Designing a minibinder for PERMA_0533

The starting binder, a pair of helices joined by a loop, covers a greasy, methionine-rich surface near the N-terminus of PERMA_0533 and a hydrophobic stretch near its C-terminus. This target is a nucleoid-associated protein from Hydrogenothermaceae. None of these binders has been made or assayed; all structures and binding effects are predictions.

Target: MFNLGNLGEMMKMMKSMQENIEKAKEELRKEEIVVEVGGGMVKVILNGLGEIKDVLIDKTLLTEDNHEILQDLLVAAFNEANRRTKEVMGEKMTQAAGLPSNIPGLGNLF

Starting binder: SREAERELDRFLRAFFARLDSILRRLLAARGRAERAGAPEATPEEQAIIEELRRLLEESFRRYDRLSRRYEAS

Here is the predicted structure of the unmutated complex.
């Protein structure tokens, strides 16, 4: 799969791989993922590395009567955020490493 | 030095050979999983992905040390 050549060429390939991965991490850090549940009543905003930037809750949910609904929506939002983060990270890091992008589960690579 | 050069050359050849082997096995496992109608990563694929993660982590650290030694000499 790799045409290795001499030491200099192998060092260039390794260095390029490392640099592409670091660049992809920076690009992921700048990406925006928005997760909405409950018709938009709860939103979670995070980046491609899974860092949560904001949580937005519709004020109509901020009552004693709605506390269980709010809890359920937050669980749903965080689970979806995790799923989408792994999907985005897997695609980006796979491409950066020169790997086929059609393999599920590569979001756990880094 | 010549020793540092030979060590780095041997390391890089071994790394790329192992990487190639892992990637071939992973693609084969994905092919089997797709034919079986499994859209998510199978336990077989998860194990191979873990091998890849460990290889990259260990190899990037070792390469940084070996390359510095080689370039300093």
């Amino acid at each position: 799969m790799f045409n290795l050549g001499n030491l200099g060429e192998m060092m260039k390939m390794m260095k390029s791989m490392q640099e592409n991965i670091e660049k992809a991490k920076e690009e992921l850090r700048k990406e925006e993922i928005v997760v909405e549940v409950g018709g938009g009543m709860v939103k979670v905003i995070l980046n491609g590395l899974g860092e949560i930037k904001d949580v937005l809750i519709d004020k109509t949910l901020l009552t004693e009567d709605n506390h269980e609904i709010l809890q359920d929506l937050l669980v749903a939002a965080f689970n979806e955020a995790n799923r989408r983060t792994k999907e985005v990270m897997g695609e980006k890091m796979t491409q950066a490493a020169g790997l086929p992008s059609n393999i599920p589960g590569l979001g756990n690579l880094f | 030095s010549r020793e540092a050069e030979r060590e780095l050359d041997r390391f890089l050849r071994a790394f790329f050979a192992r990487l190639d082997s892992i990637l071939r096995r992973l693609l084969a496992a994905r092919g089997r999983a797709e034919r079986a109608g499994a859209p998510e990563a199978t336990p077989e694929e998860q194990a191979i992905i873990e091998e890849l993660r460990r290889l990259l982590e260990e190899s990037f650290r070792r390469y940084d040390r070996l390359s510095r030694r080689y370039e300093a000499s």

Each round alters the template, the best design so far, and is judged against it. Substituted residues are always the binder's, and the partners they contact are the target's.

1. What comes of asparagine in place of Asp20, isoleucine for Leu27, leucine for Glu34 and serine for Asp64? Asp20 hydrogen-bonds to the target's Met1 backbone and Asp64 to Gln18; Leu27 touches Pro100. Prediction: Affinity is essentially unchanged, and the template stays. Asn20 bonds to the Phe2 backbone instead, while Ser64 loses Gln18, suggesting that bond is dispensable.

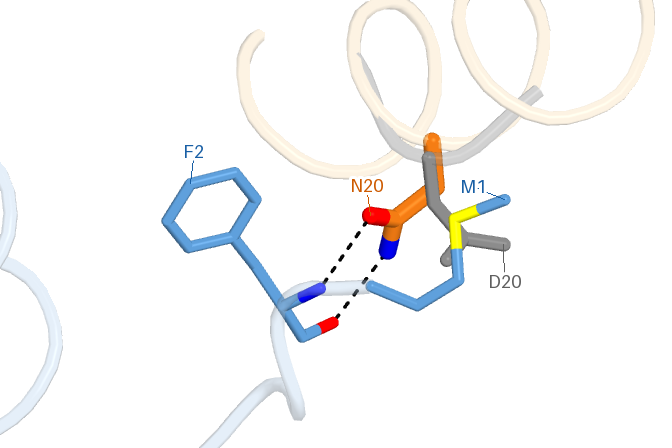
Asparagine in place of Asp20 beside Met1 and Phe2, with the old side chain gray, the new one orange and target residues blue. Dashes in these pictures mark polar contacts in a single prediction; the text follows the consensus of the predictions, so the two can differ.

2. What does glutamine do in place of Phe15, Arg24 and Leu26? Phe15 lies against the target's Met14 and Met17, Arg24 grazes Met1, and Leu26 meets Ile103. Prediction: A loss of affinity. Gln26 finds Leu106, but Gln15 has no lasting partner, probably being too polar for the methionines.

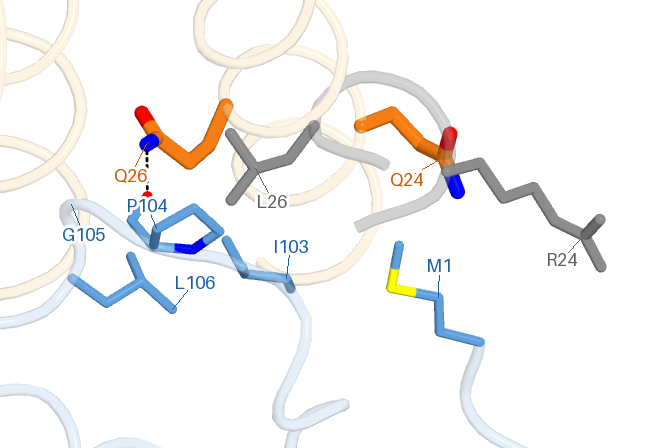
Glutamine at 24 and 26, with target Met1, Ile103 and Leu106.

3. How about arginine in place of Phe15, tyrosine for Phe60 and asparagine for Asp64? Phe60 spans the target's Met14, Met17, Gln18 and Ile21, near the partners of Phe15 and Asp64. Prediction: Affinity decreases sharply. Arg15 and Tyr60 both disengage, perhaps because burying a charge or hydroxyl here is costly.

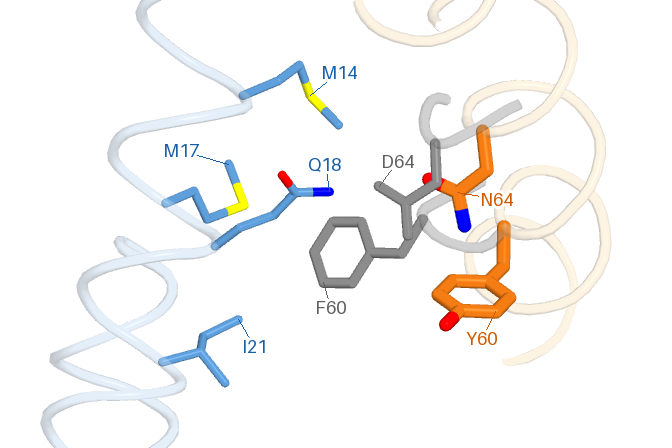
Tyr60 and Asn64, with target Met14, Met17, Gln18 and Ile21.

4. What follows from tyrosine in place of Phe16, glutamine for Arg24 and lysine for Arg53? Phe16 nestles among the target's Phe2, Leu4, Met10, Met13 and Met14; Arg53 touches Leu109. Prediction: Binding holds about level, so the template stays. Tyr16 keeps most ring contacts and hydrogen-bonds to the Met10 and Met14 backbone, which may offset burying its hydroxyl.

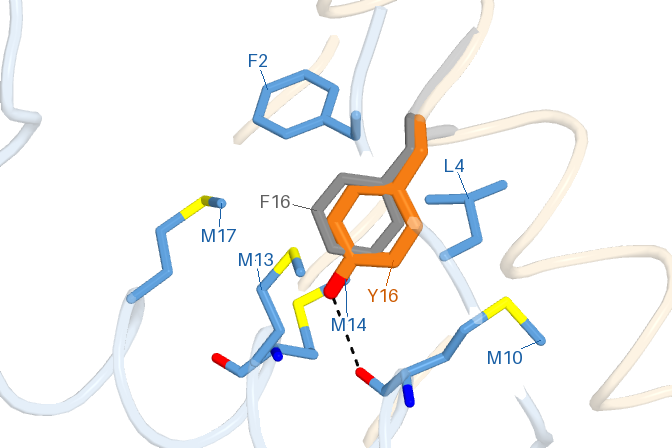
Tyr16, with target Phe2, Leu4, Met10, Met13 and Met14.

5. What if serine goes in place of Phe15, leucine replaces Ala41 and asparagine replaces Leu52? Phe15 covers target methionines, the loop's Ala41 meets Pro104, and Leu52 meets Leu109. Prediction: The complex is strongly destabilized. The binder shifts, and although Asn52 bonds to the Leu109 backbone, Ser15 only skims Met14. Lost hydrophobic burial is a likely cause.

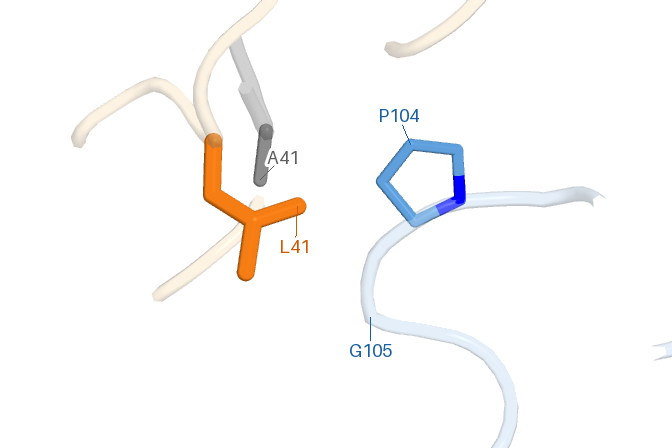
Leu41, with target Pro104 and Gly105.

6. How does the binder fare with glycine in place of Leu12, methionine for Arg30, tyrosine for Ile49 and phenylalanine for Tyr63? Leu12 contacts the target's Met10, Met11 and Met14; Arg30, Ile103 and Pro104; Ile49, Gly105 and Leu106; and Tyr63, Met14. Prediction: A large loss. The other substitutions find partners, but Gly12 scarcely reaches the methionines and may also loosen its helix.

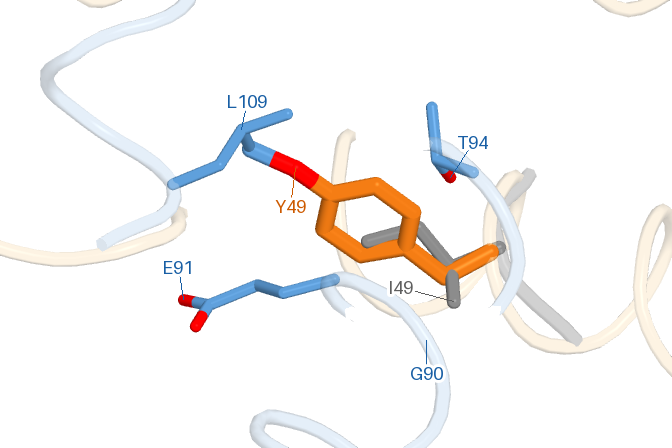
Tyr49 with target Gly90 and Leu109, the old binder overlaid on the new pose.

7. What about leucine in place of Asp9, isoleucine for Phe16, glutamate for Asp20 and phenylalanine for Tyr63? Asp9 brushes the target's Leu7 and Met10, Phe16 and Asp20 share Phe2, and Tyr63 touches Met14. Prediction: Binding diminishes drastically. No reliable arrangement of the complex emerges, so contacts cannot explain why, though losing the ring at 16 is a suspect.

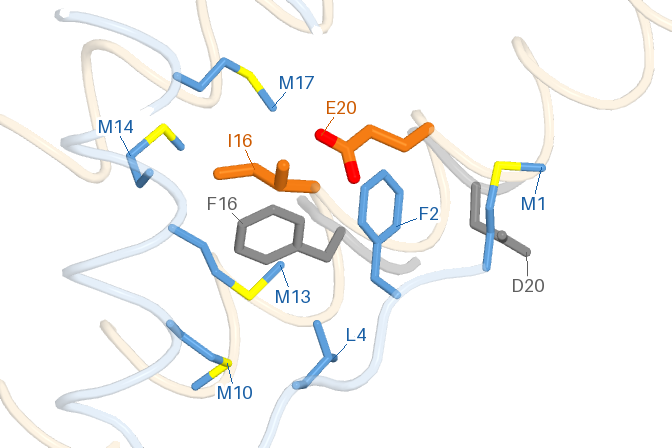
Ile16 and Glu20 overlaid on the template's pose, with target Met1, Phe2 and Met10.

8. What happens with arginine in place of Glu5, histidine for Phe11, tryptophan for Phe15 and asparagine for Glu45? Glu5 touches the target's Leu7 and Phe15 its methionines; Phe11 grazes Met14, and Glu45 grazes Pro104. Prediction: Affinity decreases. Trp15 retains Met14 and Met17 and Arg5 retains Leu7, so the contacts offer little explanation.

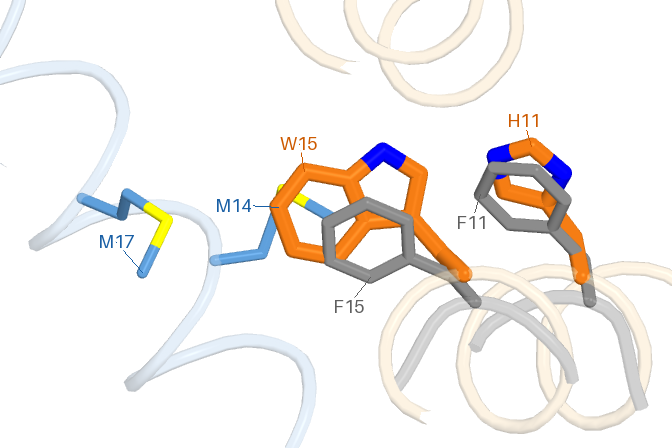
Trp15 and His11, with target Met14 and Met17.

9. What results from leucine in place of Asp9, methionine for Arg30, phenylalanine for Leu52 and isoleucine for Ser67? Arg30 and Leu52 meet the target's C-terminal stretch, while Asp9 skims Leu7 and Ser67 skims Met11. Prediction: A steep loss. Every new side chain makes hydrophobic contact, but the binder's Arg13 and Asp20 lose their hydrogen bonds to the target backbone, which may outweigh that.

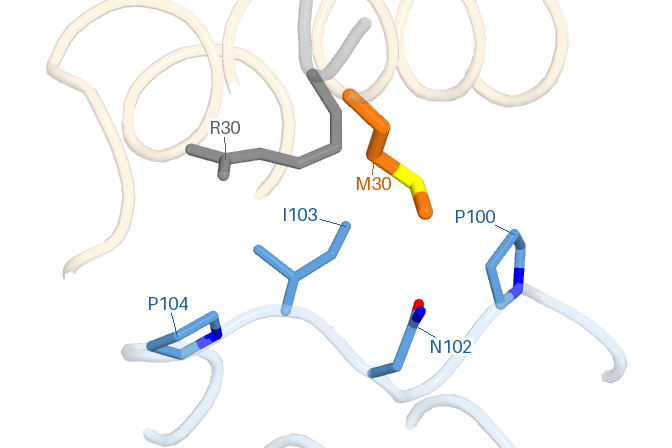
Met30, with target Pro100, Ile103 and Pro104.

10. What is the effect of serine in place of Arg30, methionine for Ala41 and tyrosine for Glu45? All sit by the target's Pro104, Glu45 only loosely. Prediction: The substitutions destabilize the complex. Tyr45 bonds to the Pro104 backbone, but Ser30 loses Ile103 and Met41 has no stable partner, possibly a poor trade.

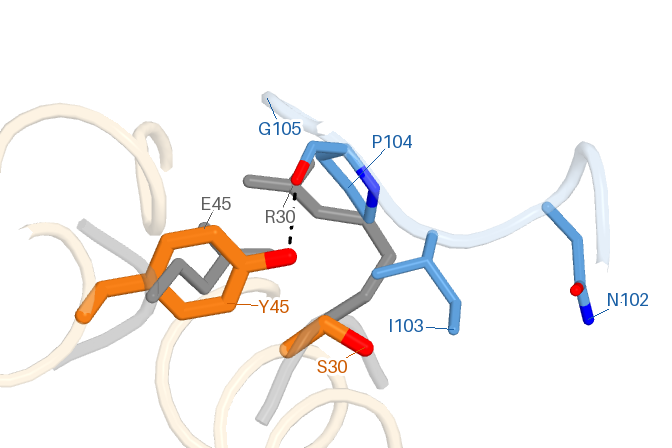
Ser30 and Tyr45, with target Ile103 and Pro104.

11. How do alanine in place of both Phe16 and Leu27, and lysine for Asp64, work out? The originals engage the target's N-terminal cluster, Pro100 and Gln18, respectively. Prediction: Binding diminishes. Ala27 and Lys64 lose contact, and Ala16 keeps Phe2 and Leu4 but misses the methionines, probably leaving a cavity.

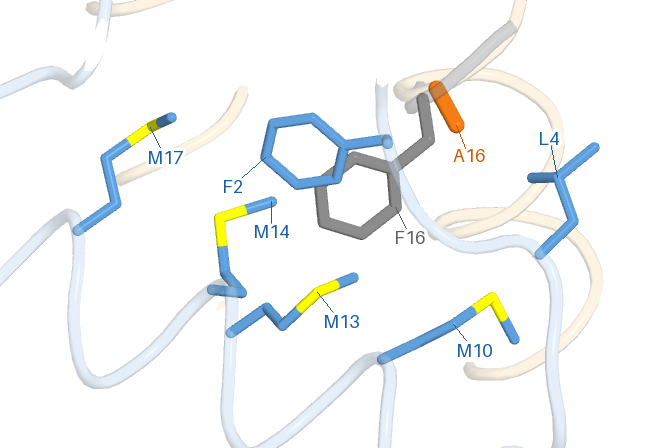
Ala16, with target Phe2, Leu4, Met10, Met13 and Met14.

12. What comes of lysine in place of Arg30, aspartate for Glu40, serine for Ala41 and alanine for Ser67? The first three lie at or near the target's Pro104; Ser67 skims Met11. Prediction: A gain, making this the template. The binder shifts: Lys30 meets Leu109 and Phe110, Asp40 forms a salt bridge with Arg83 despite nearby Glu87, and Ser41 hydrogen-bonds to Glu87. Anchoring the loop on this polar patch plausibly helps, though no substitution is tested alone.

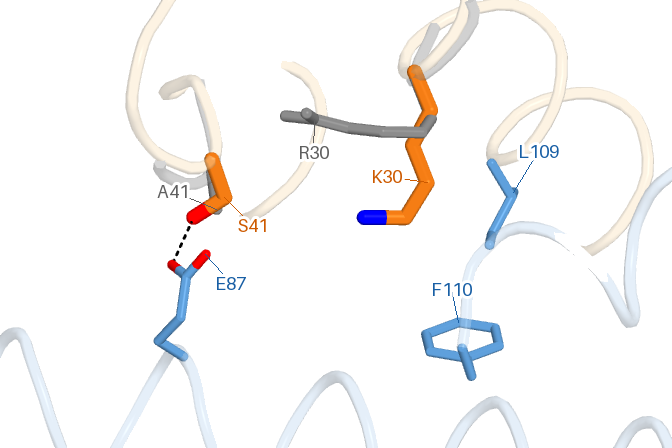
Lys30 and Ser41 with target Glu87, Leu109 and Phe110, the old binder overlaid on the new pose.

13. What about isoleucine in place of Leu12, arginine for Leu19 and tyrosine for Lys30? Leu12 rests on target methionines, Leu19 on Phe2 and Met17, and Lys30 on Leu109 and Phe110. Prediction: Affinity decreases greatly. Ile12 keeps its partners, but the binder moves and its hold on Phe2 slips, perhaps because Arg19 brings charge into a hydrophobic site.

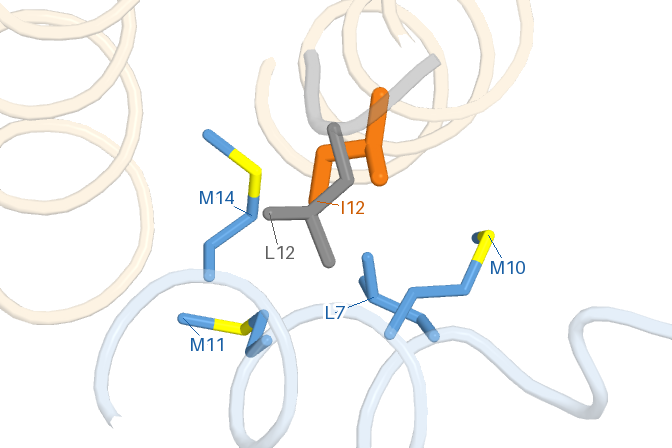
Ile12, with target Met10, Met11 and Met14.

14. What does alanine in place of Leu8 do, alongside proline for Phe15 and glutamine for Phe16? Leu8 contacts the target's Leu7 and Met11, and the rings cover Phe2, Leu4 and neighboring methionines. Prediction: A severe loss. The model finds no dependable bound position; stripping hydrophobic bulk and putting proline in a helix probably both contribute.

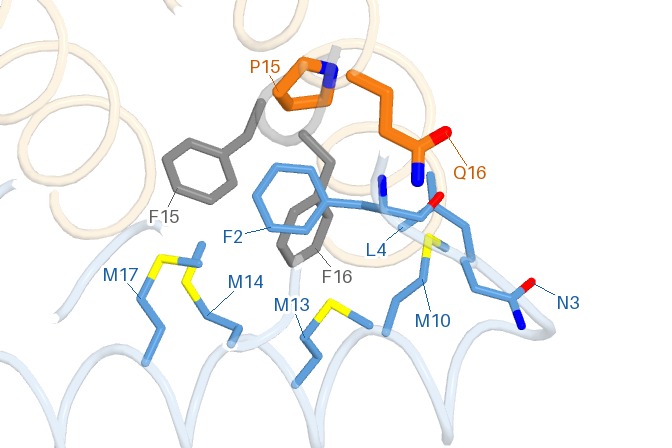
Pro15 and Gln16 overlaid on the template's pose, with target Phe2, Met14 and Met17.

15. What follows from glutamate in place of Asp9, arginine for Lys30, alanine for Ser41 and phenylalanine for Tyr63? Asp9 grazes the target's Leu7, Lys30 touches Leu109 and Phe110, Ser41 bonds to Glu87, and Tyr63 meets Met11 and Met14. Prediction: Binding diminishes. Phe63 adds Lys15 and Gln18, but the binder shifts and Arg30 and Ala41 return to Pro104, apparently undoing the loop's anchorage.

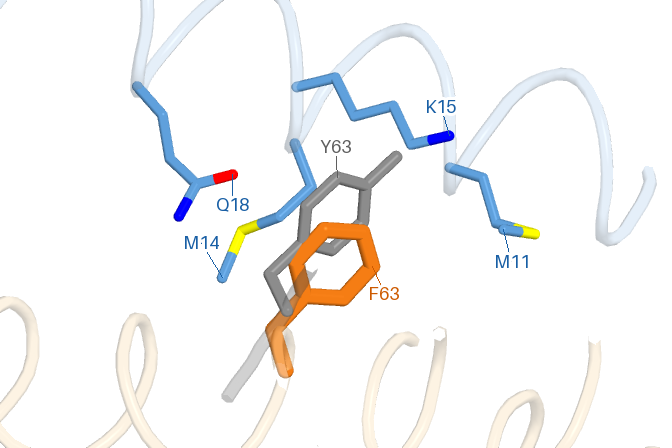
Phe63, with target Met11, Met14, Lys15 and Gln18.

16. How about glutamate in place of Leu27, alanine for Ser41 and arginine for Gln46? Leu27 now touches the target's Gly105 and Leu109; Ser41 bonds to Glu87, which Gln46 brushes. Prediction: The complex is heavily destabilized. None of the replacements holds a partner. Glutamate probably suits the greasy patch poorly, and alanine lacks serine's hydroxyl.

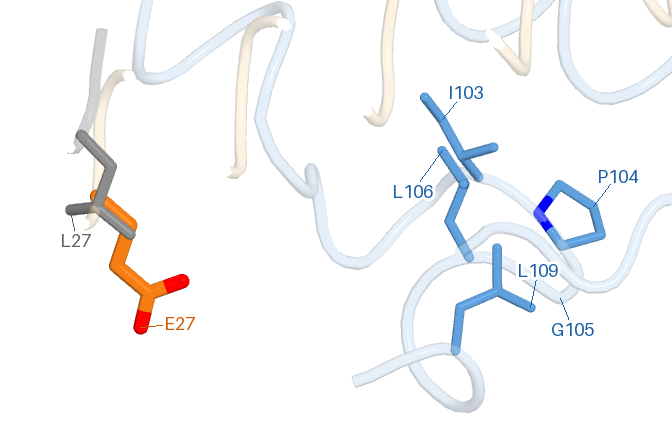
Glu27, with target Gly105 and Leu109.

17. What happens with arginine in place of Glu5, histidine for Arg53 and tyrosine for Phe60? Glu5 touches the target's Leu7, Arg53 now grazes Met89, and Phe60 spans Met14, Met17, Gln18 and Ile21. Prediction: A loss. His53 reaches Met93, but Tyr60 keeps only Gln18, again suggesting an unwelcome hydroxyl. The binder's Asp40 also loses its salt bridge.

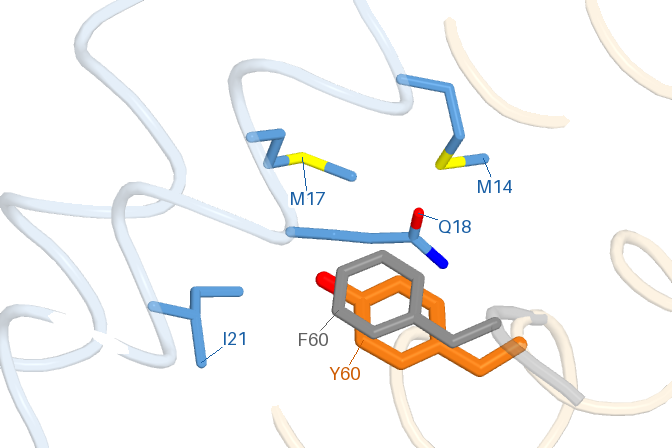
Tyr60, with target Met14, Met17, Gln18 and Ile21.

18. What results from aspartate in place of Glu5 and tyrosine for both Asp40 and Arg53? Glu5 touches the target's Leu7, Asp40 pairs with Arg83 near Glu87, and Arg53 grazes Met89. Prediction: Binding is boosted, and this becomes the template. Asp5 only skims Leu7, Tyr40 rests against Arg83, and Tyr53 covers Met89 and Met93 while bonding to the Gly90 backbone. Added burial and relief of repulsion from Glu87 may share the credit.

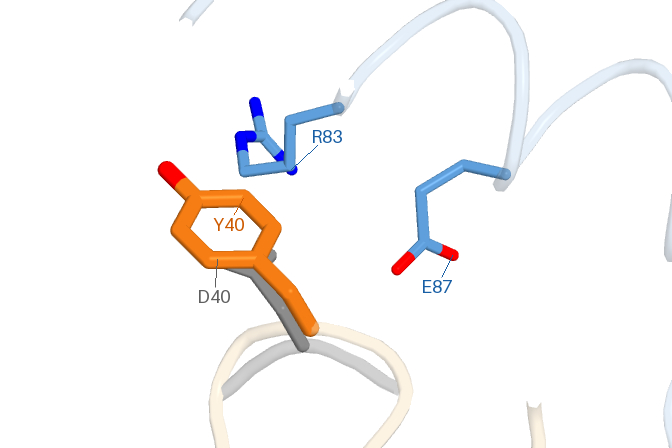
Tyr40, with target Arg83 and Glu87.

The best design overall carries forward rounds 12 and 18, differing from the start by Asp5, Lys30, Tyr40, Ser41, Tyr53 and Ala67. Its predicted affinity is higher, and its interface is modelled confidently.

Final binder: SREADRELDRFLRAFFARLDSILRRLLAAKGRAERAGAPYSTPEEQAIIEELYRLLEESFRRYDRLARRYEAS

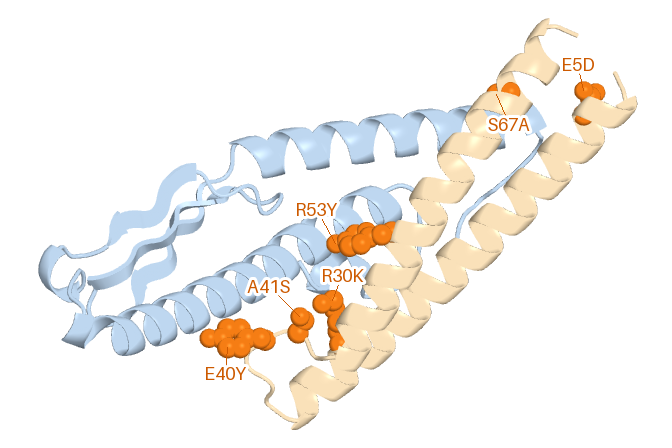
The final complex, target pale blue and binder pale orange, with side chains that differ from the start as orange spheres.

What does this target want? The predictions favor a hydrophobic core against its Phe2 and N-terminal methionines: leucine at binder positions 8, 12, 19 and 23, phenylalanine at 15 and 60, and phenylalanine or tyrosine at 16. Binder Arg13 and Asp20 edge this core with hydrogen bonds to the target backbone. Farther along, the favored combination has Leu27 and Lys30 against the target's Leu109, Tyr40 against Arg83, Ser41 bonded to Glu87, and Tyr53 over Met89 and Met93.

The predictions disfavor small or charged side chains in the core, tyrosine at 60, glutamate at 27, and trading the loop's hydrogen bonds for scattered hydrophobic contacts. Because every round combines substitutions, each single-position preference remains an inference.